# Antibody variants against 6-carboxy-5,6,7,8-tetrahydropterin synthase

Target, from Candidatus Cloacimonadota: MYYLSVSDTFSAAHRLCGYEGACSNLHGHNWKVRVGLKTDTLDGIGMAMDFGIIKTILKGILDKFDHAYLNEVACLNGMNPTSENLAKFIYELMDKELVNQPAQIFEVEICESDRSSVVYRHA

Starting antibody Fv: VH: QVQLQQWGAGLLKPSETLSLTCAVYGGSLSGDLWSWIRQPPGKGLEWIGEIDENGNTNYNPSLKSRVTMSVDTSKNQFSLKVSSVTAADTAVYFCARASPKKAAIDVWGKGTTVTVSS VL: QSVLTQPPSASGTPGQRVSISCSGSSSNFGDAVVWWYQQLPGTAPKLLIFFDKKRPSGVPDRFSGSKSGTSASLAISGLRSEDEADYYCAALDEDEADPVFGTGTKVTVL

Predicted structure:
């Protein structure tokens, strides 16, 4: 099994809202996102998958969030923009984009700071 | 385009309560955060606090015990009160909009000069 | 209690490039988004830069922002006499979400 890893960043703001409509203060982060892919196959020259393809897919996804207020980003459809929810959402978008690629997504890691991160893995 | 007009008494005695009001034109209060910032003469900017359209507030910890903000959605206005003023509260007071889309305060009122007599 | 430190002054002649630094004392500054203001004498601040490097509509591209680790920078290229003003950085404290303004830099055009 081969494991591939690619990272990228986006800058965004968000507020986290509770059950009674009370919201946190506005937070702005430079988010770091790492995607983990896996495959047990190599091509005719011994490569698992072109990192350039992975980088292009990830950038296309993160461009939806970049320089934005996540609570109003249309594709999130009012989802409370927690690191947990974002990790799962990015995982699902990566999975769809990789349907015709040799490697499969197996995890997404999101850091809103150097001191904390969330990893989403699908069983 | 959002514009802010502000007013209130500009000359106070020590121990009085500062009261300022800001009216929002060209937009509604919803979706944004509404702030007060002050600037003492010849000095930098100090954030006082912010309020949303539902009345939820966040105040500067150094001022929190003396600060009250309120919102009146029917008039499209928000207000600042600072109790027990001293000469140290002499400043230009700005109302402003904090735009979540920019993660920044992006629209400012013209300022109200407040002087607390000695 | 975050402190955003800027040089008290900077200067240049017309056409030159002037850079203003903004340094945070907090270990979290590297993850924070930074914005910049221009304050002309006797006026309210005007937003120049947000999200570290993005310009609002109507701000000329000779104003640019950057962020590296624990430091942010505003650069003014092609300096003009109308750029003589005070400049402030700002950030949200990651833990408290309170806006914190920098100490301010007076730019003089010689």
């Amino acid at each position: 099994m081969y494991y591939l890893s690619v990272s990228d960043t986006f800058s965004a703001a968000h507020r986290l809202c509770g059950y009674e409509g009370a919201c946190s203060n506005l937070h702005g982060h430079n988010w770091k996102v790492r995607v983990g892919l896996k495959t047990d196959t190599l091509d005719g020259i011994g490569m698992a998958m072109d990192f350039g393809i992975i980088k292009t897919i990830l950038k296309g996804i993160l461009d939806k969030f970049d320089h934005a207020y996540l609570n109003e980003v249309a594709c999130l459809n009012g989802m409370n923009p927690t690191s947990e929810n974002l990790a799962k959402f990015i995982y699902e978008l990566m999975d769809k984009e990789l349907v015709n690629q040799p490697a499969q997504i197996f995890e997404v890691e999101i850091c809103e700071s150097d001191r904390s991160s969330v990893v989403y893995r699908h069983a | 385009q959002v514009q802010l007009q502000q007013w209130g008494a500009g000359l106070l005695k020590p121990s009085e309560t500062l009261s300022l009001t800001c009216a929002v034109y060209g937009g509604s209060l919803s979706g944004d955060l509404w702030s007060w910032i002050r600037q003492p003469p010849g000095k930098g900017l100090e954030w006082i606090g912010e309020i949303d359209e539902n009345g939820n507030t966040n105040y500067n910890p150094s001022l929190k015990s003396r600060v009250t903000m309120s919102v009146d959605t029917s008039k499209n206005q928000f207000s600042l009160k600072v109790s027990s003023v001293t000469a140290a509260d002499t400043a230009v007071y700005f109302c402003a909009r904090a735009s979540p889309k920019k993660a920044a305060i992006d629209v400012w009122g013209k300022g109200t000069t407040v002087t607390v007599s000695s | 209690q975050s402190v955003l430190t800027q040089p008290p002054s900077a200067s240049g002649t017309p056409g030159q490039r002037v850079s203003i630094s903004c340094s945070g004392s907090s270990s979290n500054f590297g993850d924070a988004v930074v914005w910049w203001y221009q304050q002309l004498p006797g006026t309210a601040p005007k937003l120049l830069i947000f999200f570290d490097k993005k310009r609002p509509s109507g701000v000329p591209d000779r104003f640019s922002g950057s962020k590296s680790g624990t430091s942010a920078s505003l650069a003014i290229s092609g300096l003009r006499s109308e750029d003589e003003a005070d400049y402030y950085c700002a950030a949200l404290d990651e833990d408290e979400a309170d806006p914190v303004f920098g100490t301010g830099t007076k730019v003089t055009v010689l």

The heavy chain (HC) meets target residues R15, N25, L26, Y69 and E72, while the light chain (LC) covers the H27–N30 strand and reaches S11, A12, N25, H67, S113 and D114. Binder residues carry a chain label, and unlabelled residues are the target's. Numbering is sequential along each chain. All structures and binding changes come from computation rather than measurement. Each step is compared with the reference, the best design so far.

## 1. LC D31S

LC D31 hydrogen-bonds to the backbones of N30 and D114, rests against S113, and lies near D114's negative charge. The binder bearing serine here is predicted to engage the target more tightly than the reference does. Serine keeps the N30 and S113 contacts and bonds to the E112 backbone. Relief of charge repulsion probably helps, and the replacement is kept.

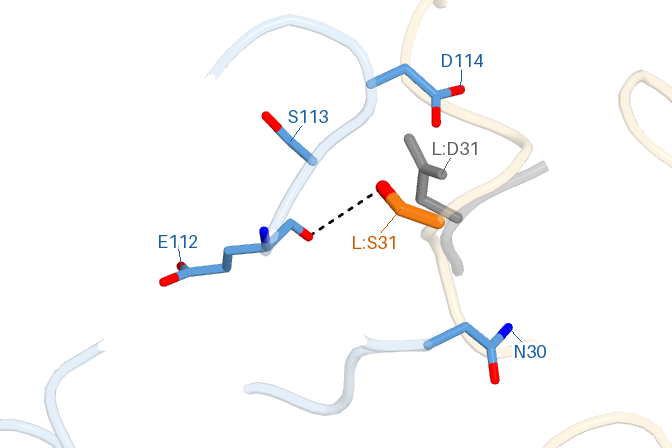
LC D31S, with the old side chain gray, the new one orange, and target N30, E112, S113 and D114 blue. These views use one predicted model apiece and draw its polar contacts as dashes; the text follows the consensus of the predictions, so the two can differ.

## 2. HC A98L

HC A98, in CDR-H3, has no lasting contact with the target. Leucine pushes predicted binding upward and is carried forward. It reaches L26, which LC L92 now touches too, suggesting a more complete hydrophobic cluster around that target leucine.

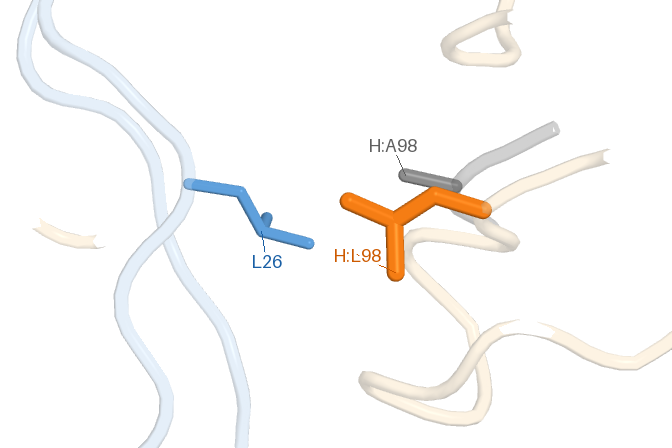
HC A98L with target L26.

## 3. LC D52S

LC D52, in CDR-L2, hydrogen-bonds to N30. Swapped into the reference, serine impairs modelled binding and is dropped. It holds no stable contact, probably because it is too short to reach N30.

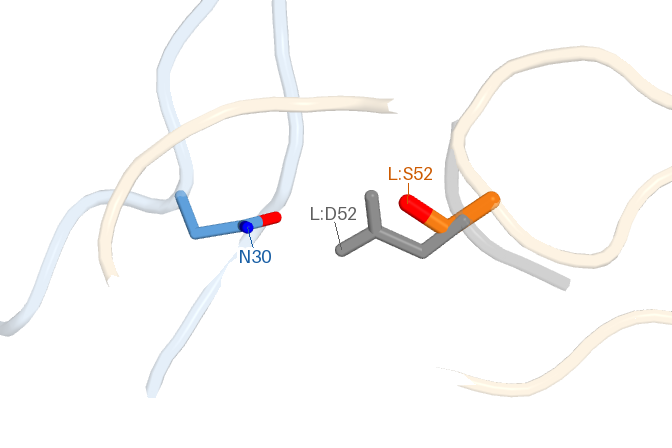
LC D52S with target N30.

## 4. HC N58K

HC N58, in CDR-H2, lies against N25. Lysine is modelled here, and it appears to enhance binding. It keeps that packing and adds a hydrogen bond to N25, the likely source of the gain. This variant becomes the reference.

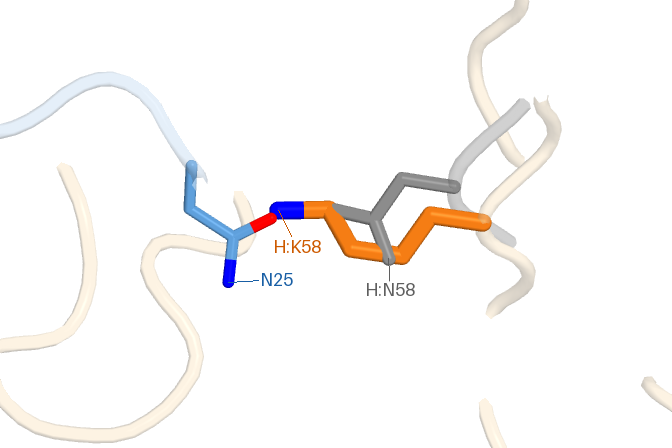
HC N58K with target N25.

## 5. HC P100S

HC P100, in CDR-H3, sits against L26 and Y69. The serine variant is expected to bind less tightly than the reference and is set aside. Serine retains Y69 and hydrogen-bonds to R15 but loses L26, while LC L92 loses H27. The polar bond apparently cannot make up for the lost packing.

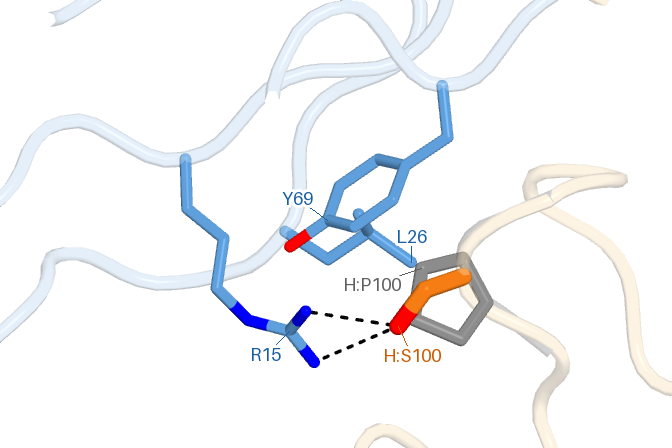
HC P100S with target R15, L26 and Y69.

## 6. LC D52L

Leucine replaces the aspartate that bonds to N30. This pushes computed binding sharply downward, so aspartate stays. Leucine only grazes S11 and N30, and although LC F51 gains A13, HC L98 loses L26. Together with step 3, this suggests the position needs a polar group that reaches N30.

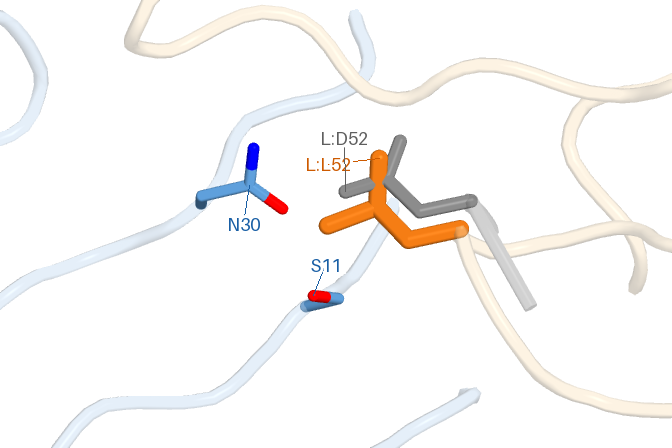
LC D52L with target S11 and N30.

## 7. HC K58P, HC S99R and LC D93G

HC K58 contacts and hydrogen-bonds to N25, while HC S99 skims L26 and LC D93, in CDR-L3, skims H27. Swapped into the reference together, the replacements boost predicted binding, and all are kept.

HC P58 rests on S24 and N25, HC R99 has no lasting contact, and LC G93 forms a backbone-to-backbone hydrogen bond with G28. HC L33 gains packing against R15 and L26, and HC E50 against N25, while LC E96 and LC A97 let go of N25. Glycine's flexibility may let the loop pair with the target strand, but this step cannot apportion credit.

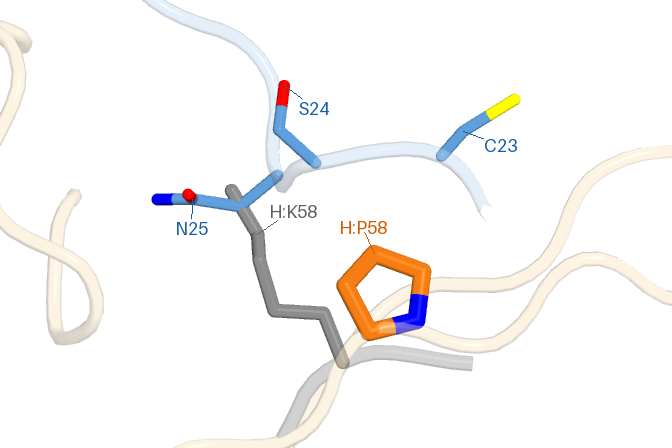
HC K58P with target C23, S24 and N25, the old binder laid onto the new pose.

## 8. LC A97G

LC A97, in CDR-L3, now has no stable target contact. The modelled glycine replacement appears to impair binding and is dropped. Glycine brushes N25, L26 and H27, and LC E96 regains its N25 bond, but HC L33 loses R15 and HC E50 loses both N25 and its bond to the L26 backbone. A looser loop may disturb how the HC sits.

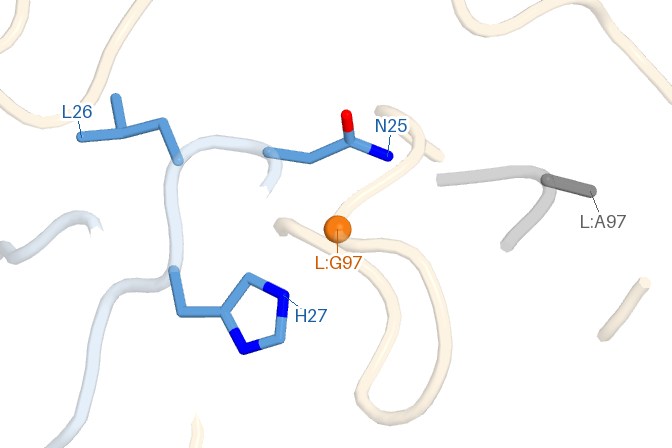
LC A97G with target N25, L26 and H27, the old binder overlaid on the new pose.

## 9. LC G30L, LC K54F and LC L92P

LC G30 grazes D114, LC K54 lies against H67, and LC L92 covers L26, H27 and G28. The binder bearing these replacements is predicted to engage the target far less tightly than the reference and is discarded. It cannot be placed reliably on the target, so contacts cannot explain the loss or single out a replacement.

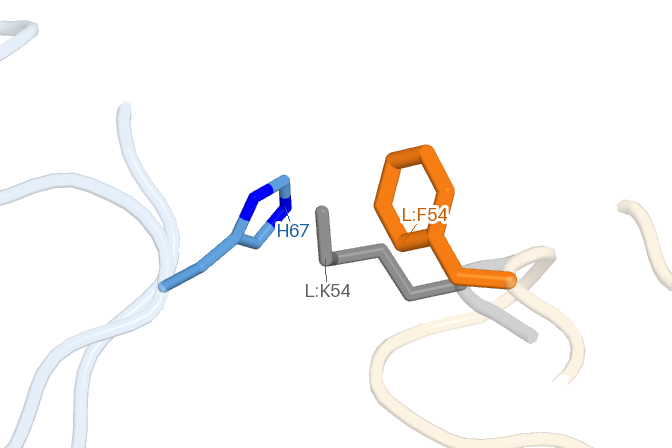
LC K54F with target H67, the variant laid onto the earlier design's pose.

## 10. HC R99S, LC G93D and LC E96T

HC R99 has no lasting contact, LC G93 pairs with the G28 backbone, and LC E96 skims N25. The combination pushes predicted binding downward and is not kept. HC S99 grazes L26, LC T96 makes a backbone bond to N25, and LC A97 regains N25 and H27. However, the G28 bond disappears, along with the HC contacts lost in step 8, and these losses seem to outweigh the gains.

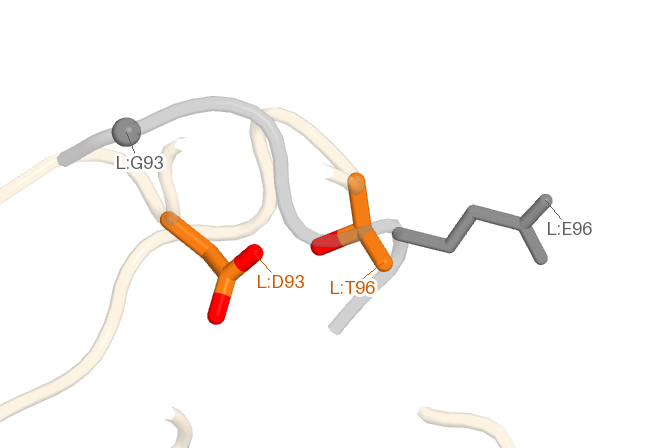
LC G93D and LC E96T, the old binder laid onto the new pose, with no target residue near enough to draw.

## 11. LC F51L

LC F51, in CDR-L2, presses against S11, A12 and H67. Swapped into the reference, leucine greatly impairs computed binding and is rejected. It keeps S11 and H67 but loses A12, while HC E50 loses N25 and L26, and HC N56 loses C23. The broad aromatic ring probably fills this patch and steadies the whole pose.

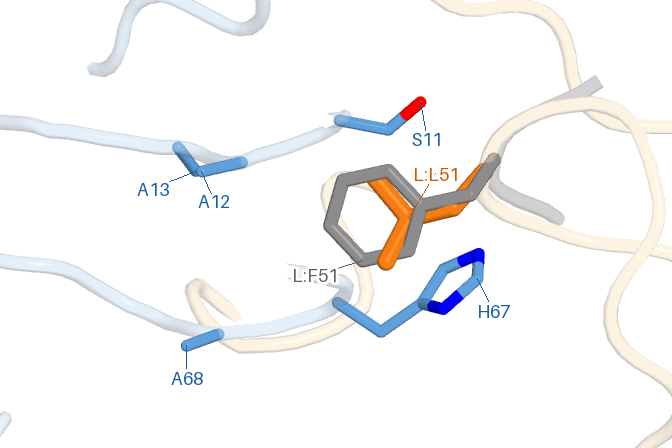
LC F51L with target S11, A12, A13, H67 and A68.

## 12. LC V33Q

LC V33, in CDR-L1, sits on G28 and H29. Glutamine is modelled here, and it appears to impair binding severely, so valine stays. Glutamine keeps that packing and adds hydrogen bonds to S11 and the A12 and H29 backbones, yet HC L33 loses R15 and HC E50 loses N25 and L26. Burying a longer, polar side chain may cost more than its bonds return.

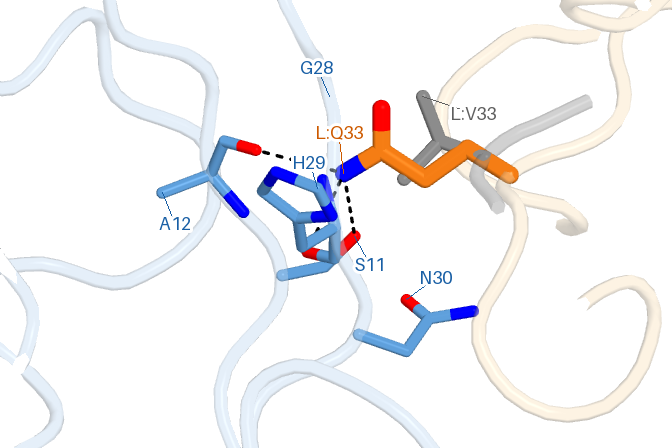
LC V33Q with target S11, A12, G28, H29 and N30.

## 13. LC G93D

LC G93, the backbone partner of G28, is now replaced alone. The aspartate variant is expected to bind far less tightly than the reference and is dropped. Aspartate makes no stable contact, and the HC contacts lost in step 12 go again, though LC E96 regains N25. This isolates the value of glycine, which probably permits the backbone shape needed for pairing.

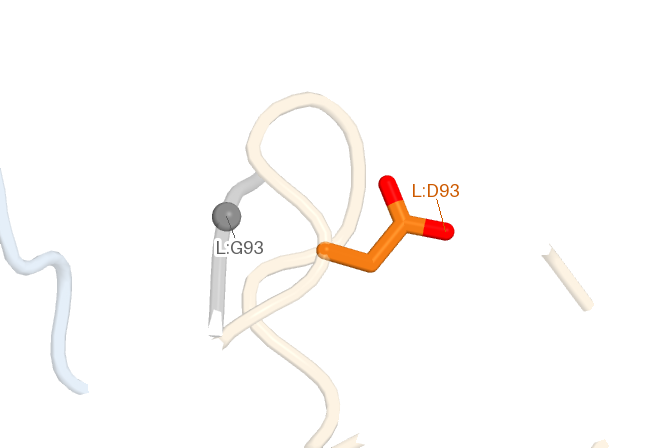
LC G93D, the old binder overlaid on the new pose, with no target residue close enough to show.

## 14. HC P58L, HC P100V and LC G93D

HC P58 contacts S24 and N25, HC P100 contacts L26 and Y69, and LC G93 bonds to G28. Together the replacements push predicted binding steeply downward, and the reference stands. HC V100 retains both partners and LC A97 regains N25 and H27, but HC L58 only brushes N25 and the losses of step 13 recur. LC G93D could explain much of this, leaving the other replacements' effects unresolved.

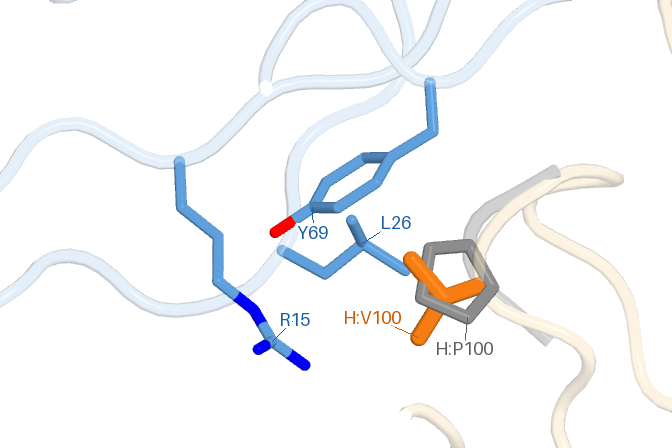
HC P100V with target R15, L26 and Y69.

## The final design

The best design overall comes from step 7: VH: QVQLQQWGAGLLKPSETLSLTCAVYGGSLSGDLWSWIRQPPGKGLEWIGEIDENGNTPYNPSLKSRVTMSVDTSKNQFSLKVSSVTAADTAVYFCARLRPKKAAIDVWGKGTTVTVSS VL: QSVLTQPPSASGTPGQRVSISCSGSSSNFGSAVVWWYQQLPGTAPKLLIFFDKKRPSGVPDRFSGSKSGTSASLAISGLRSEDEADYYCAALGEDEADPVFGTGTKVTVL

It carries LC D31S, LC D93G, HC N58P, HC A98L and HC S99R. Its interface is confidently modelled, and its predicted binding is far better than the start's.

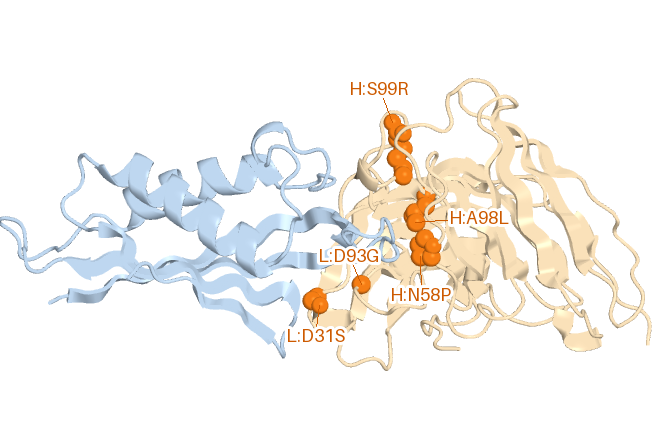
The final complex, with the target pale blue, the binder pale orange, and side chains that differ from the start as orange spheres.

## What this target wants

Along the target's H27–N30 strand, the predictions favor close fit and backbone pairing: glycine at LC 93, compact valine at LC 33, small neutral serine at LC 31, and aspartate at LC 52 to bond with N30. Next to this, they favor an aromatic ring at LC 51 over S11, A12 and H67.

Around L26, they favor nonpolar packing from HC L98 and HC P100, alongside HC L33 and LC L92. The preferred designs also hold N25 with lysine or proline at HC 58, and the final one retains the salt bridge from HC D52 to R15.

The predictions disfavor aspartate at LC 31 or LC 93, glycine at LC 97, and polar replacements at LC 33 or HC 100, even when these add hydrogen bonds.